# Fitting a nanobody to a DUF2789 protein

The nanobody covers a mostly helical patch on a DUF2789 domain-containing protein from Pseudomonadota. Alanines, leucines, a proline and a tryptophan offer nonpolar surface, interspersed with polar and charged side chains. All structures and binding effects here come from computation rather than experiment.

Target sequence: MEPVDHDMCELFAQLGLPSEPDAVRDFIRRHRPLASGVQLHEASLWTPAQAALLRDALQQDSDWAGVVDRLNAALHP

Starting nanobody: QVQLQESGGGLVQAGGSLRLSCAASGNTLYYGLMGWYRQAPGKEREFVAAILSERLKAYADSVKGRFTISRDNAKNTVYLQMNSLKPEDTAVYYCASQNDKYWGQGTQVTVSS

Here is the predicted structure of the unmutated complex.
Amino acid sequence: MEPVDHDMCELFAQLGLPSEPDAVRDFIRRHRPLASGVQLHEASLWTPAQAALLRDALQQDSDWAGVVDRLNAALHP
Amino acid sequence: QVQLQESGGGLVQAGGSLRLSCAASGNTLYYGLMGWYRQAPGKEREFVAAILSERLKAYADSVKGRFTISRDNAKNTVYLQMNSLKPEDTAVYYCASQNDKYWGQGTQVTVSS
């Protein structure tokens, strides 16, 4: 399993977002914290396709579930 | 740059099947998220299906169990297999890539009762 920073950058690349480490950190800093009660996939950050994939990631693939959990935690400190 | 072209639409009776294709331009392998959307006359465009990898796909609730998205990287093509079609599936279907930045021209699907 790759380090957390690598997996997070790869998730951003796959979603079509800027994926360099600094870009990923800036994205998280700019958008944290999500409002209370707003689930990750419900945030206004995502296209409909991105939102649907994030919602389902926790149920389909343990490798992606881990990095999506970490993204959720980063946006809900 | 990415150019997308849909094909495979047409007229089909309810209960029937169609397979849509979305070909990326120029033998260029597209990497990353691809999605299908549809828009019926007088309605807003709605999400249908998306693929990130063969192990991560998502579907709108209205199409789960009937539609399957897949990708053939060797052909730079994404597919939407549509089974058990219903009149409410009638729409122009669009493929989109790269954070919905690039879109195809659309292909008409008409399902008659």
């Amino acid at each position: 399993m790759e380090p957390v920073d690598h997996d997070m950058c790869e998730l951003f690349a796959q979603l079509g977002l800027p994926s360099e480490p600094d870009a990923v950190r800036d994205f998280i800093r700019r958008h944290r914290p999500l409002a209370s009660g707003v689930q990750l996939h419900e945030a206004s950050l995502w296209t409909p396709a991105q939102a649907a994939l994030l919602r389902d990631a926790l149920q389909q693939d343990s490798d992606w579930a881990g990095v999506v959990d970490r993204l959720n935690a980063a946006l809900h400190p | 740059q990415v150019q997308l072209q849909e094909s495979g639409g047409g007229l089909v009776q309810a209960g029937g099947s169609l397979r849509l294709s979305c070909a990326a331009s120029g033998n260029t392998l597209y990497y990353g998220l691809m999605g299908w959307y549809r828009q019926a006359p007088g309605k807003e465009r709605e999400f249908v299906a998306a693929i990130l990898s063969e192990r991560l796909k998502a579907y709108a609730d209205s199409v789960k169990g009937r539609f399957t998205i897949s990708r053939d990287n060797a052909k730079n093509t994404v597919y939407l297999q549509m089974n058990s079609l219903k009149p409410e599936d009638t729409a122009v279907y669009y493929c989109a890539s790269q954070n919905d930045k690039y879109w195809g021209q659309g292909t008409q699907v008409t399902v008659s009762s």

Numbering runs sequentially along each chain, without an antibody scheme. Swaps are always in the binder, whose binding loops are CDR1, CDR2 and CDR3. Each variant is built from and compared with the reference, the best design so far, initially the starting nanobody.

## CDR3 and the neighboring loops

What does Asn99→Met do?

Prediction: Computed binding goes down sharply. In CDR3, Asn99 rests against target Gly16 and hydrogen-bonds to target Gln50. Methionine lacks the amide for that bond, a plausible cause, though the variant cannot be placed reliably on the target.

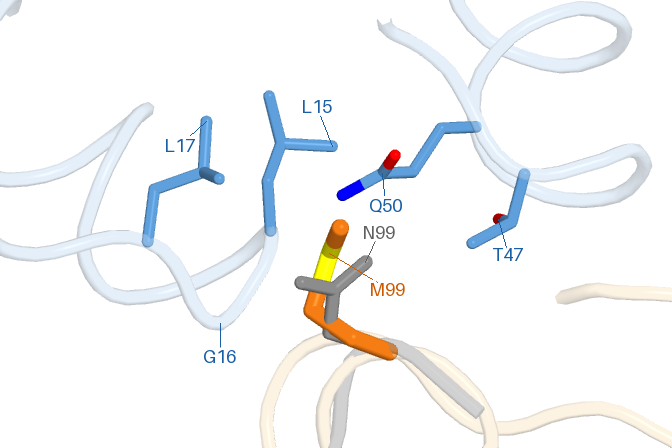
Asn99→Met near target Gly16 and Gln50, with the old side chain gray, the new one orange and target residues blue. Each close-up shows one of several predicted models, with close polar atoms joined by dashes; only those that persist from model to model count as bonds in the text.

How does Arg55→Lys + Asp100→Trp fare?

Prediction: The pair is predicted to weaken binding greatly, leaving no dependable complex. Binder Arg55, in CDR2, forms a salt bridge with target Asp63, while binder Asp100 contacts target Thr47. Lysine keeps the charge with less reach, and tryptophan trades charge for bulk; either could be responsible.

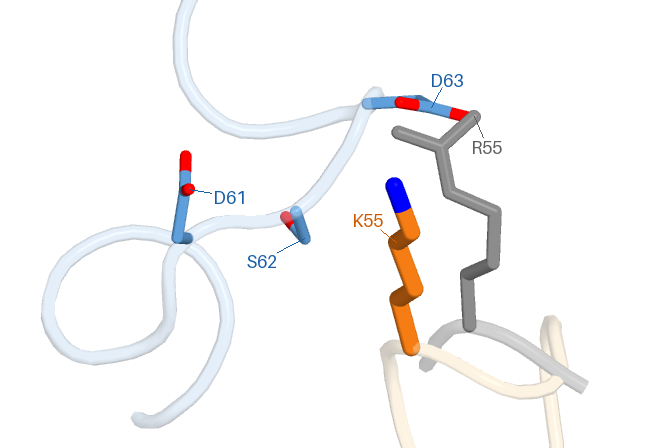
Arg55→Lys beside target Asp61, Ser62 and Asp63.

What follows from Lys57→Thr + Asp100→Gly?

Prediction: Computed binding goes down. In CDR2, threonine replaces glancing contacts with a backbone hydrogen bond to target Gln60, but glycine lets go of target Thr47. Binder Asn99 switches its hydrogen bond from target Gln50 to Thr47, and binder Leu33 and Tyr37 lose some packing. These losses may outweigh the gains.

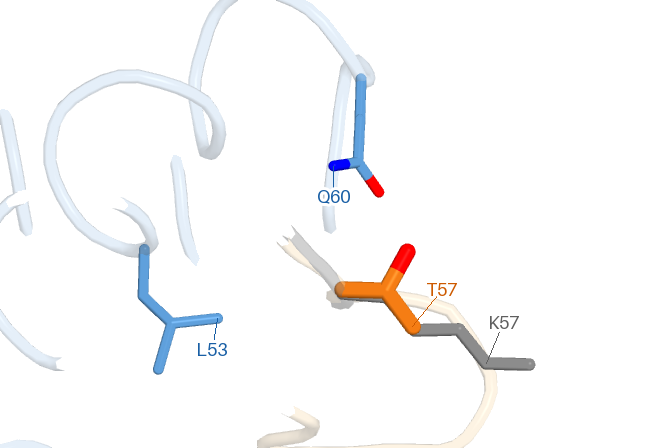
Lys57→Thr with target Leu53 and Gln60.

What about Gly32→Arg + Asp100→Phe?

Prediction: Modelled binding drops steeply, and the nanobody's placement becomes uncertain. Gly32, in CDR1, only grazes target Gln14. Arginine adds bulk and charge there, while phenylalanine replaces the acid beside target Thr47. Their effects cannot be separated.

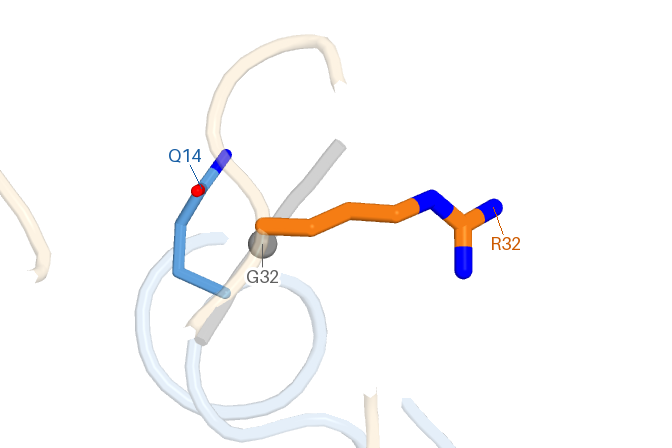
Gly32→Arg next to target Gln14.

## CDR1 and the turn of CDR2

How does Tyr31→Lys + Arg55→Ile compare?

Prediction: These swaps are expected to weaken binding. Binder position 31 brushes target Gln14 either way. Isoleucine gives up the salt bridge to target Asp63 and lies against target Ser62, so the lost charge pair is a likely contributor.

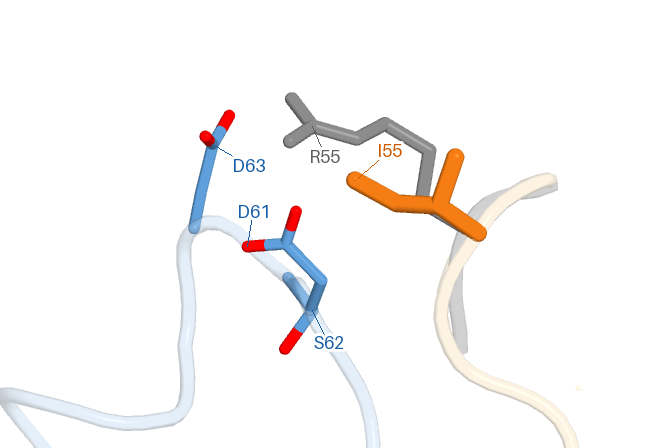
Arg55→Ile near target Asp61, Ser62 and Asp63.

What happens with Leu56→Trp?

Prediction: Computed binding is about level, and the reference keeps leucine. This CDR2 residue sits against target Leu53, Asp56, Ala57 and Trp64. Tryptophan leaves Asp56, reaches target Leu11 and Val68, and hydrogen-bonds to the Leu53 backbone. The site apparently has room for a larger hydrophobic group without rewarding it.

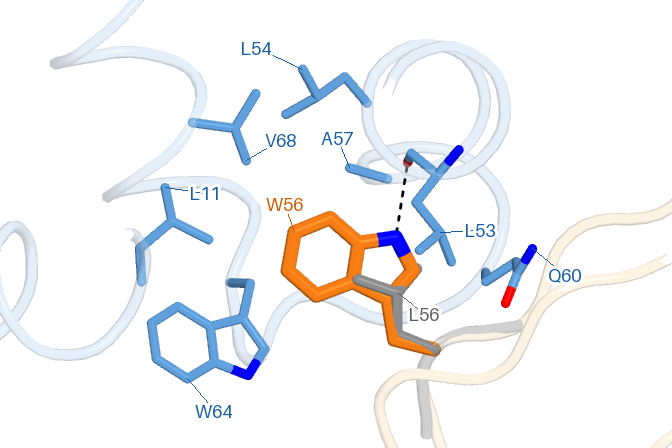
Leu56→Trp among target Leu11, Leu53, Ala57, Trp64 and Val68.

What is the effect of Tyr31→Thr + Gly32→Tyr?

Prediction: Binding goes down in the model. Threonine still skims target Gln14, and the new tyrosine meets target Ala13. These contacts do not explain the loss; perhaps CDR1 benefits from glycine's backbone freedom.

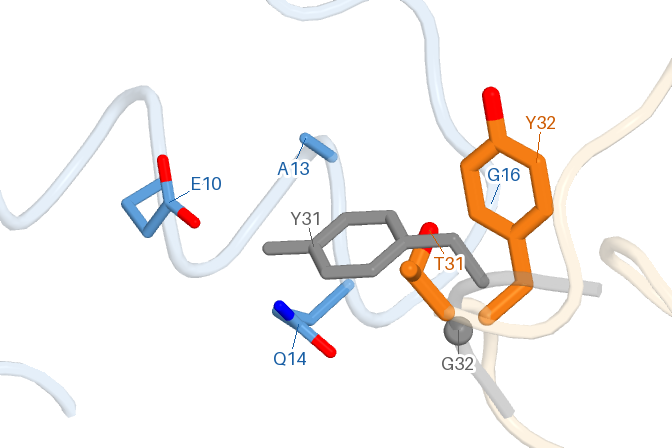
Tyr31→Thr + Gly32→Tyr near target Ala13 and Gln14.

And Tyr30→Pro + Tyr31→Asn?

Prediction: Computed binding hardly moves, so the reference stands. Before and after, binder position 30 has no lasting target contact and position 31 only grazes target Gln14. Neither aromatic ring seems essential.

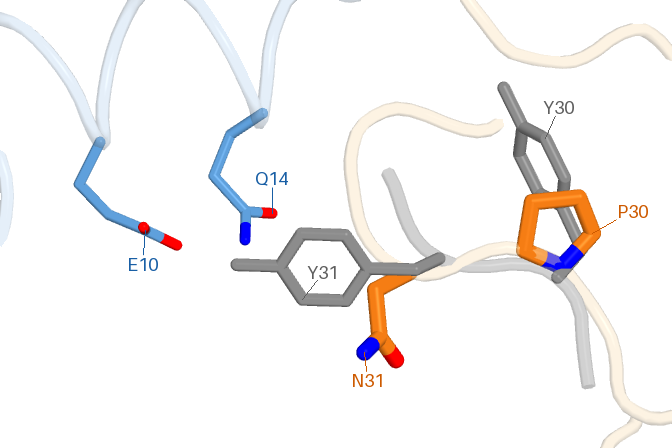
Tyr30→Pro + Tyr31→Asn with target Glu10 and Gln14.

## The helical face and its borders

What comes of Leu33→Tyr + Ala50→Trp?

Prediction: Computed binding falls sharply, with no trustworthy bound arrangement. Leu33 in CDR1 and Ala50 in CDR2 both nestle against target Ala49 and Leu53. Large aromatic rings probably crowd this close fit.

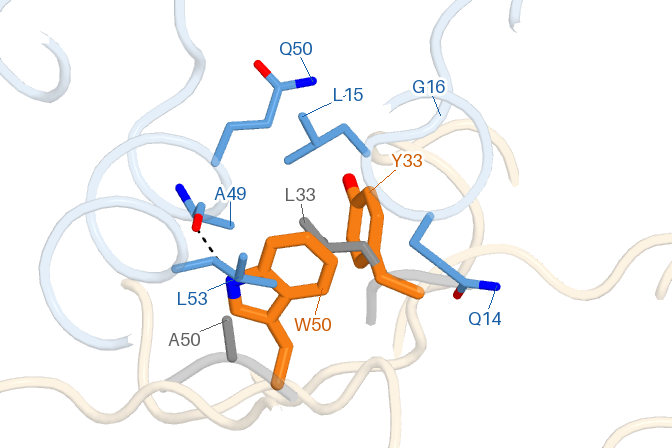
Leu33→Tyr + Ala50→Trp facing target Gln14, Ala49, Gln50 and Leu53.

Where does Ala50→Leu + Tyr59→Trp lead?

Prediction: It is predicted to weaken binding greatly, and the complex is poorly defined. Binder Tyr59 only skirts target Arg55 and Asp56, whereas binder Ala50 directly faces the helix. Crowding at position 50 would fit both variants that enlarge it, though neither isolates it.

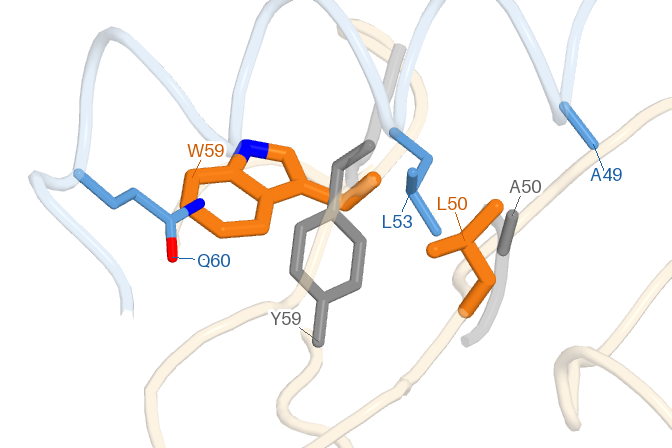
Ala50→Leu + Tyr59→Trp with target Ala49, Leu53 and Gln60.

How does Leu52→Asp + Asp100→Ala turn out?

Prediction: Computed binding goes far down, and no reliable placement emerges. Leu52, in CDR2, touches target Gln14, Leu53 and Trp64. Burying a charge in this largely nonpolar spot is probably costly, although alanine also removes the acid beside target Thr47.

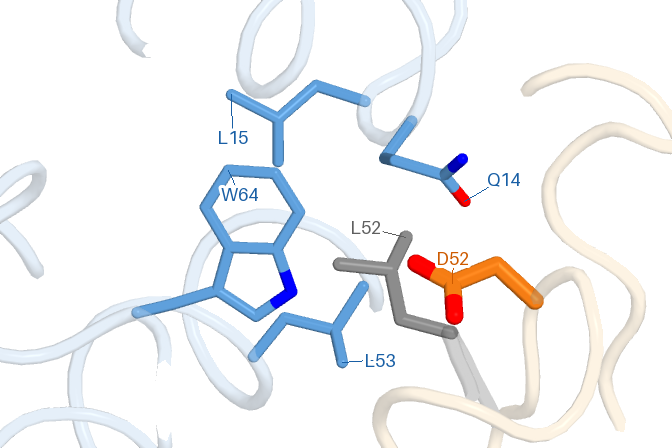
Leu52→Asp among target Gln14, Leu15, Leu53 and Trp64.

What does Gly32→Asp + Arg55→Glu change?

Prediction: Modelled binding declines. Aspartate, like glycine, scarcely reaches target Gln14. Glutamate reverses the charge that paired with target Asp63 and only brushes target Gln60 and Ser62, so the missing salt bridge may contribute.

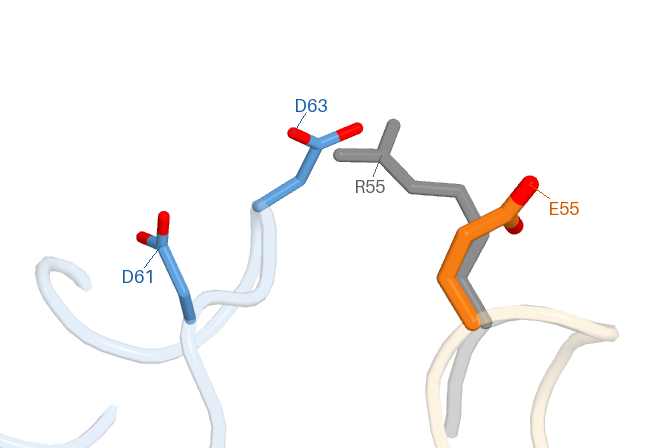
Arg55→Glu near target Asp61 and Asp63.

What about Gly32→Asn + Asp100→Glu?

Prediction: The combination is predicted to weaken binding. The faint touch on target Gln14 and the packing against target Thr47 both persist, leaving the loss unexplained by contacts.

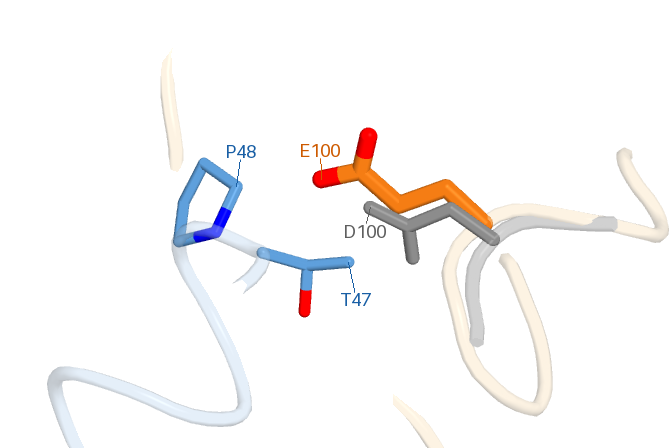
Asp100→Glu beside target Thr47 and Pro48.

How does Tyr31→Phe + Leu33→Lys fare?

Prediction: Computed binding goes down steeply, and the bound geometry is uncertain. Binder Leu33 lies against target Ala49, Gln50 and Leu53, its backbone hydrogen-bonded to that of target Gln14. Burying lysine's charge there seems a likelier cause than losing a hydroxyl at peripheral position 31.

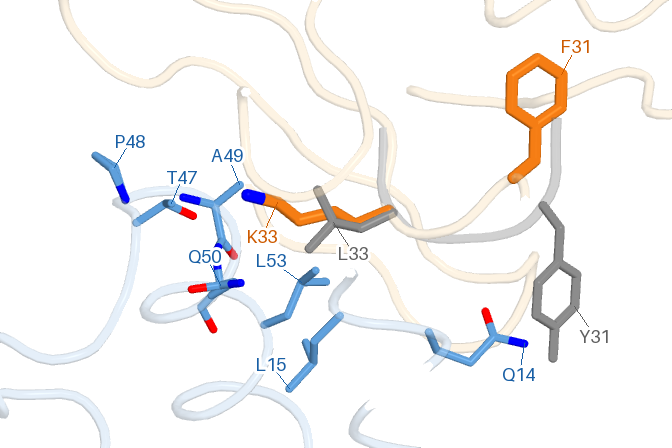
Tyr31→Phe + Leu33→Lys, laid onto the reference's pose, near target Gln14, Ala49, Gln50 and Leu53.

## Around target Trp64 and Asp56

What happens with Leu52→Met + Ser53→Asp?

Prediction: Computed binding goes up, and this variant becomes the reference. Flexible, nonpolar methionine keeps leucine's contacts with target Gln14, Leu53 and Trp64. Aspartate hydrogen-bonds to that tryptophan, which serine only grazed. The new bond, a better fit or both may account for the gain.

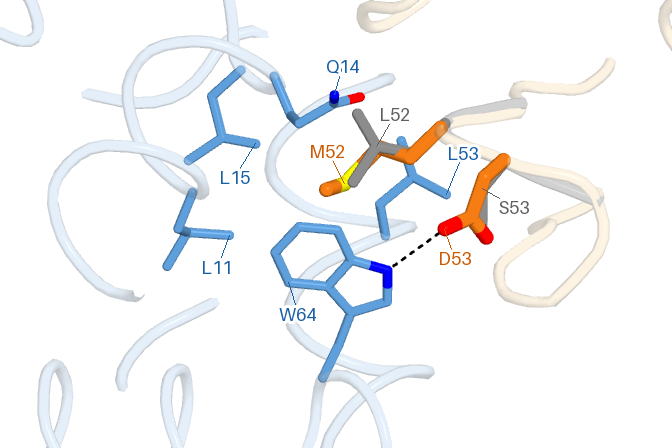
Leu52→Met + Ser53→Asp near target Gln14, Leu53 and Trp64.

What does Ala58→Ser do?

Prediction: The swap is predicted to strengthen binding and joins the reference. This CDR2 alanine sits against target Ala52, Leu53 and Asp56. Serine hydrogen-bonds to the Ala52 backbone and to Asp56, suggesting that a small hydroxyl satisfies polar partners without crowding. The gain comes despite binder Arg55 losing its packing against target Asp63.

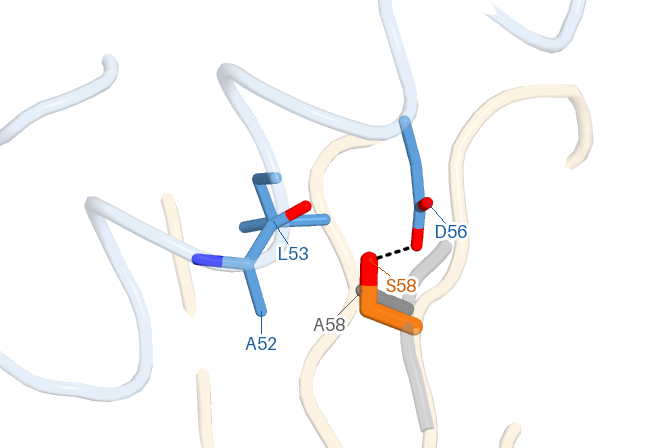
Ala58→Ser beside target Ala52, Leu53 and Asp56.

What follows from Glu54→Pro + Gln98→Gly?

Prediction: Modelled binding rises, and both swaps carry forward. Proline leans on target Trp64, where glutamate had no stable contact, and binder Asp53 now bonds to Trp64 through its backbone instead. In CDR3, glycine lightly touches target Leu15 as well as Gly16, while binder Asn99 gains a backbone hydrogen bond with target Leu15 and contact with target Leu17. Proline may steady one loop while glycine lets the other settle closer.

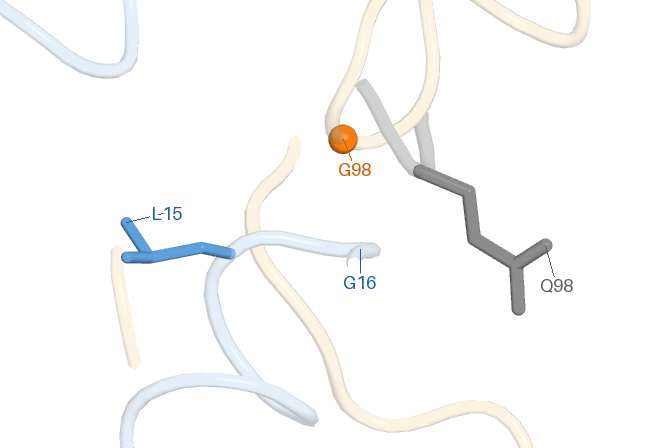
Gln98→Gly near target Leu15 and Gly16.

How does Ser58→Arg + Asp100→Glu compare?

Prediction: Computed binding goes down sharply. Arginine replaces serine's hydrogen bonds with a salt bridge to target Asp56, but approaches the positive target Arg55. Glutamate still contacts target Thr47. Binder framework residues Tyr37 and Phe47 lose contacts along target Pro48, Ala49 and Ala52, suggesting that bulk and repulsion shift the nanobody.

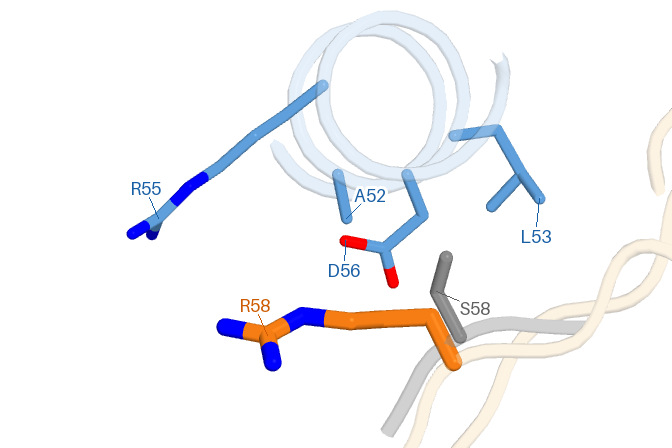
Ser58→Arg with target Ala52, Leu53, Arg55 and Asp56.

And Ser58→Asp + Tyr59→Asn?

Prediction: This pair is expected to weaken binding greatly. Aspartate forms a salt bridge with target Arg55 but sits against the negative target Asp56, and serine's hydrogen bonds vanish. Position 59 loses its faint touch on target Arg55, and binder Asn99 leaves target Leu17. Either charge at binder position 58 seems to meet a repelling neighbor, though neither is tested alone.

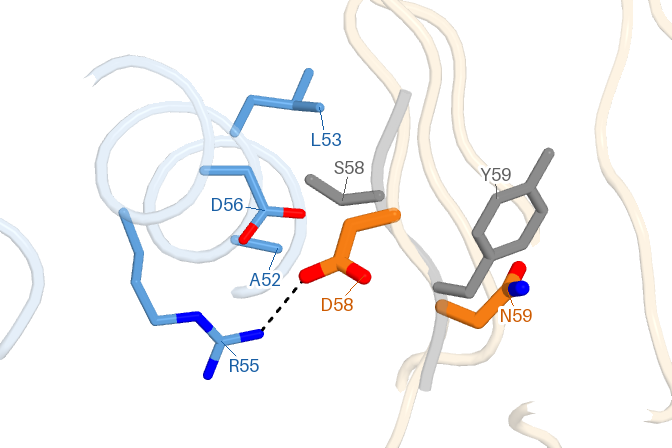
Ser58→Asp + Tyr59→Asn with target Ala52, Leu53, Arg55 and Asp56.

## The whole interface

The best design carries Leu52→Met + Ser53→Asp + Glu54→Pro + Ala58→Ser + Gln98→Gly. Its predicted binding is far stronger than the starting nanobody's, and its interface is modelled with confidence.

Final nanobody: QVQLQESGGGLVQAGGSLRLSCAASGNTLYYGLMGWYRQAPGKEREFVAAIMDPRLKSYADSVKGRFTISRDNAKNTVYLQMNSLKPEDTAVYYCASGNDKYWGQGTQVTVSS

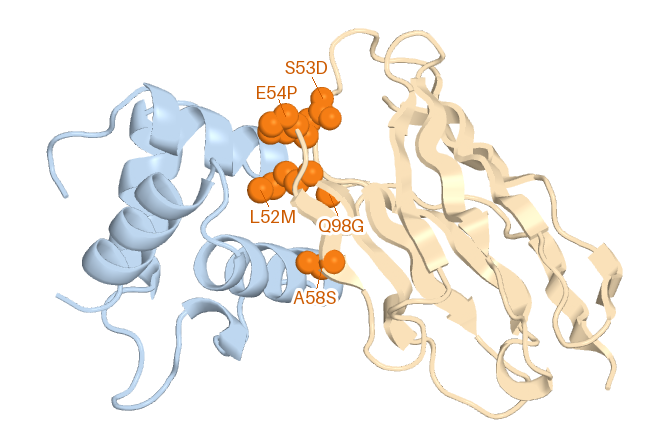
The final complex, with the target pale blue, the binder pale orange and side chains that differ from the start as orange spheres.

The predictions favor a snug nonpolar center. Binder Leu33, small Ala50 and aromatic Tyr37 and Phe47 cover the target helix from Pro48 to Leu53, while Met52 and leucine or tryptophan at binder position 56 meet target Leu53 and Trp64.

Around that center, they favor a small, neutral hydrogen-bonding side chain at binder position 58 and the amide of binder Asn99 facing target Gln50. Binder Asp53 and Pro54 beside target Trp64, and Gly98 in CDR3, are supported only as parts of paired swaps.

They argue against bulk at binder positions 33 and 50, charge at 33, 52 and 58, and replacing binder Gly32, Arg55 or Asp100. These warnings also rest on paired swaps, and the Arg55 salt bridge is no longer among the final design's main contacts.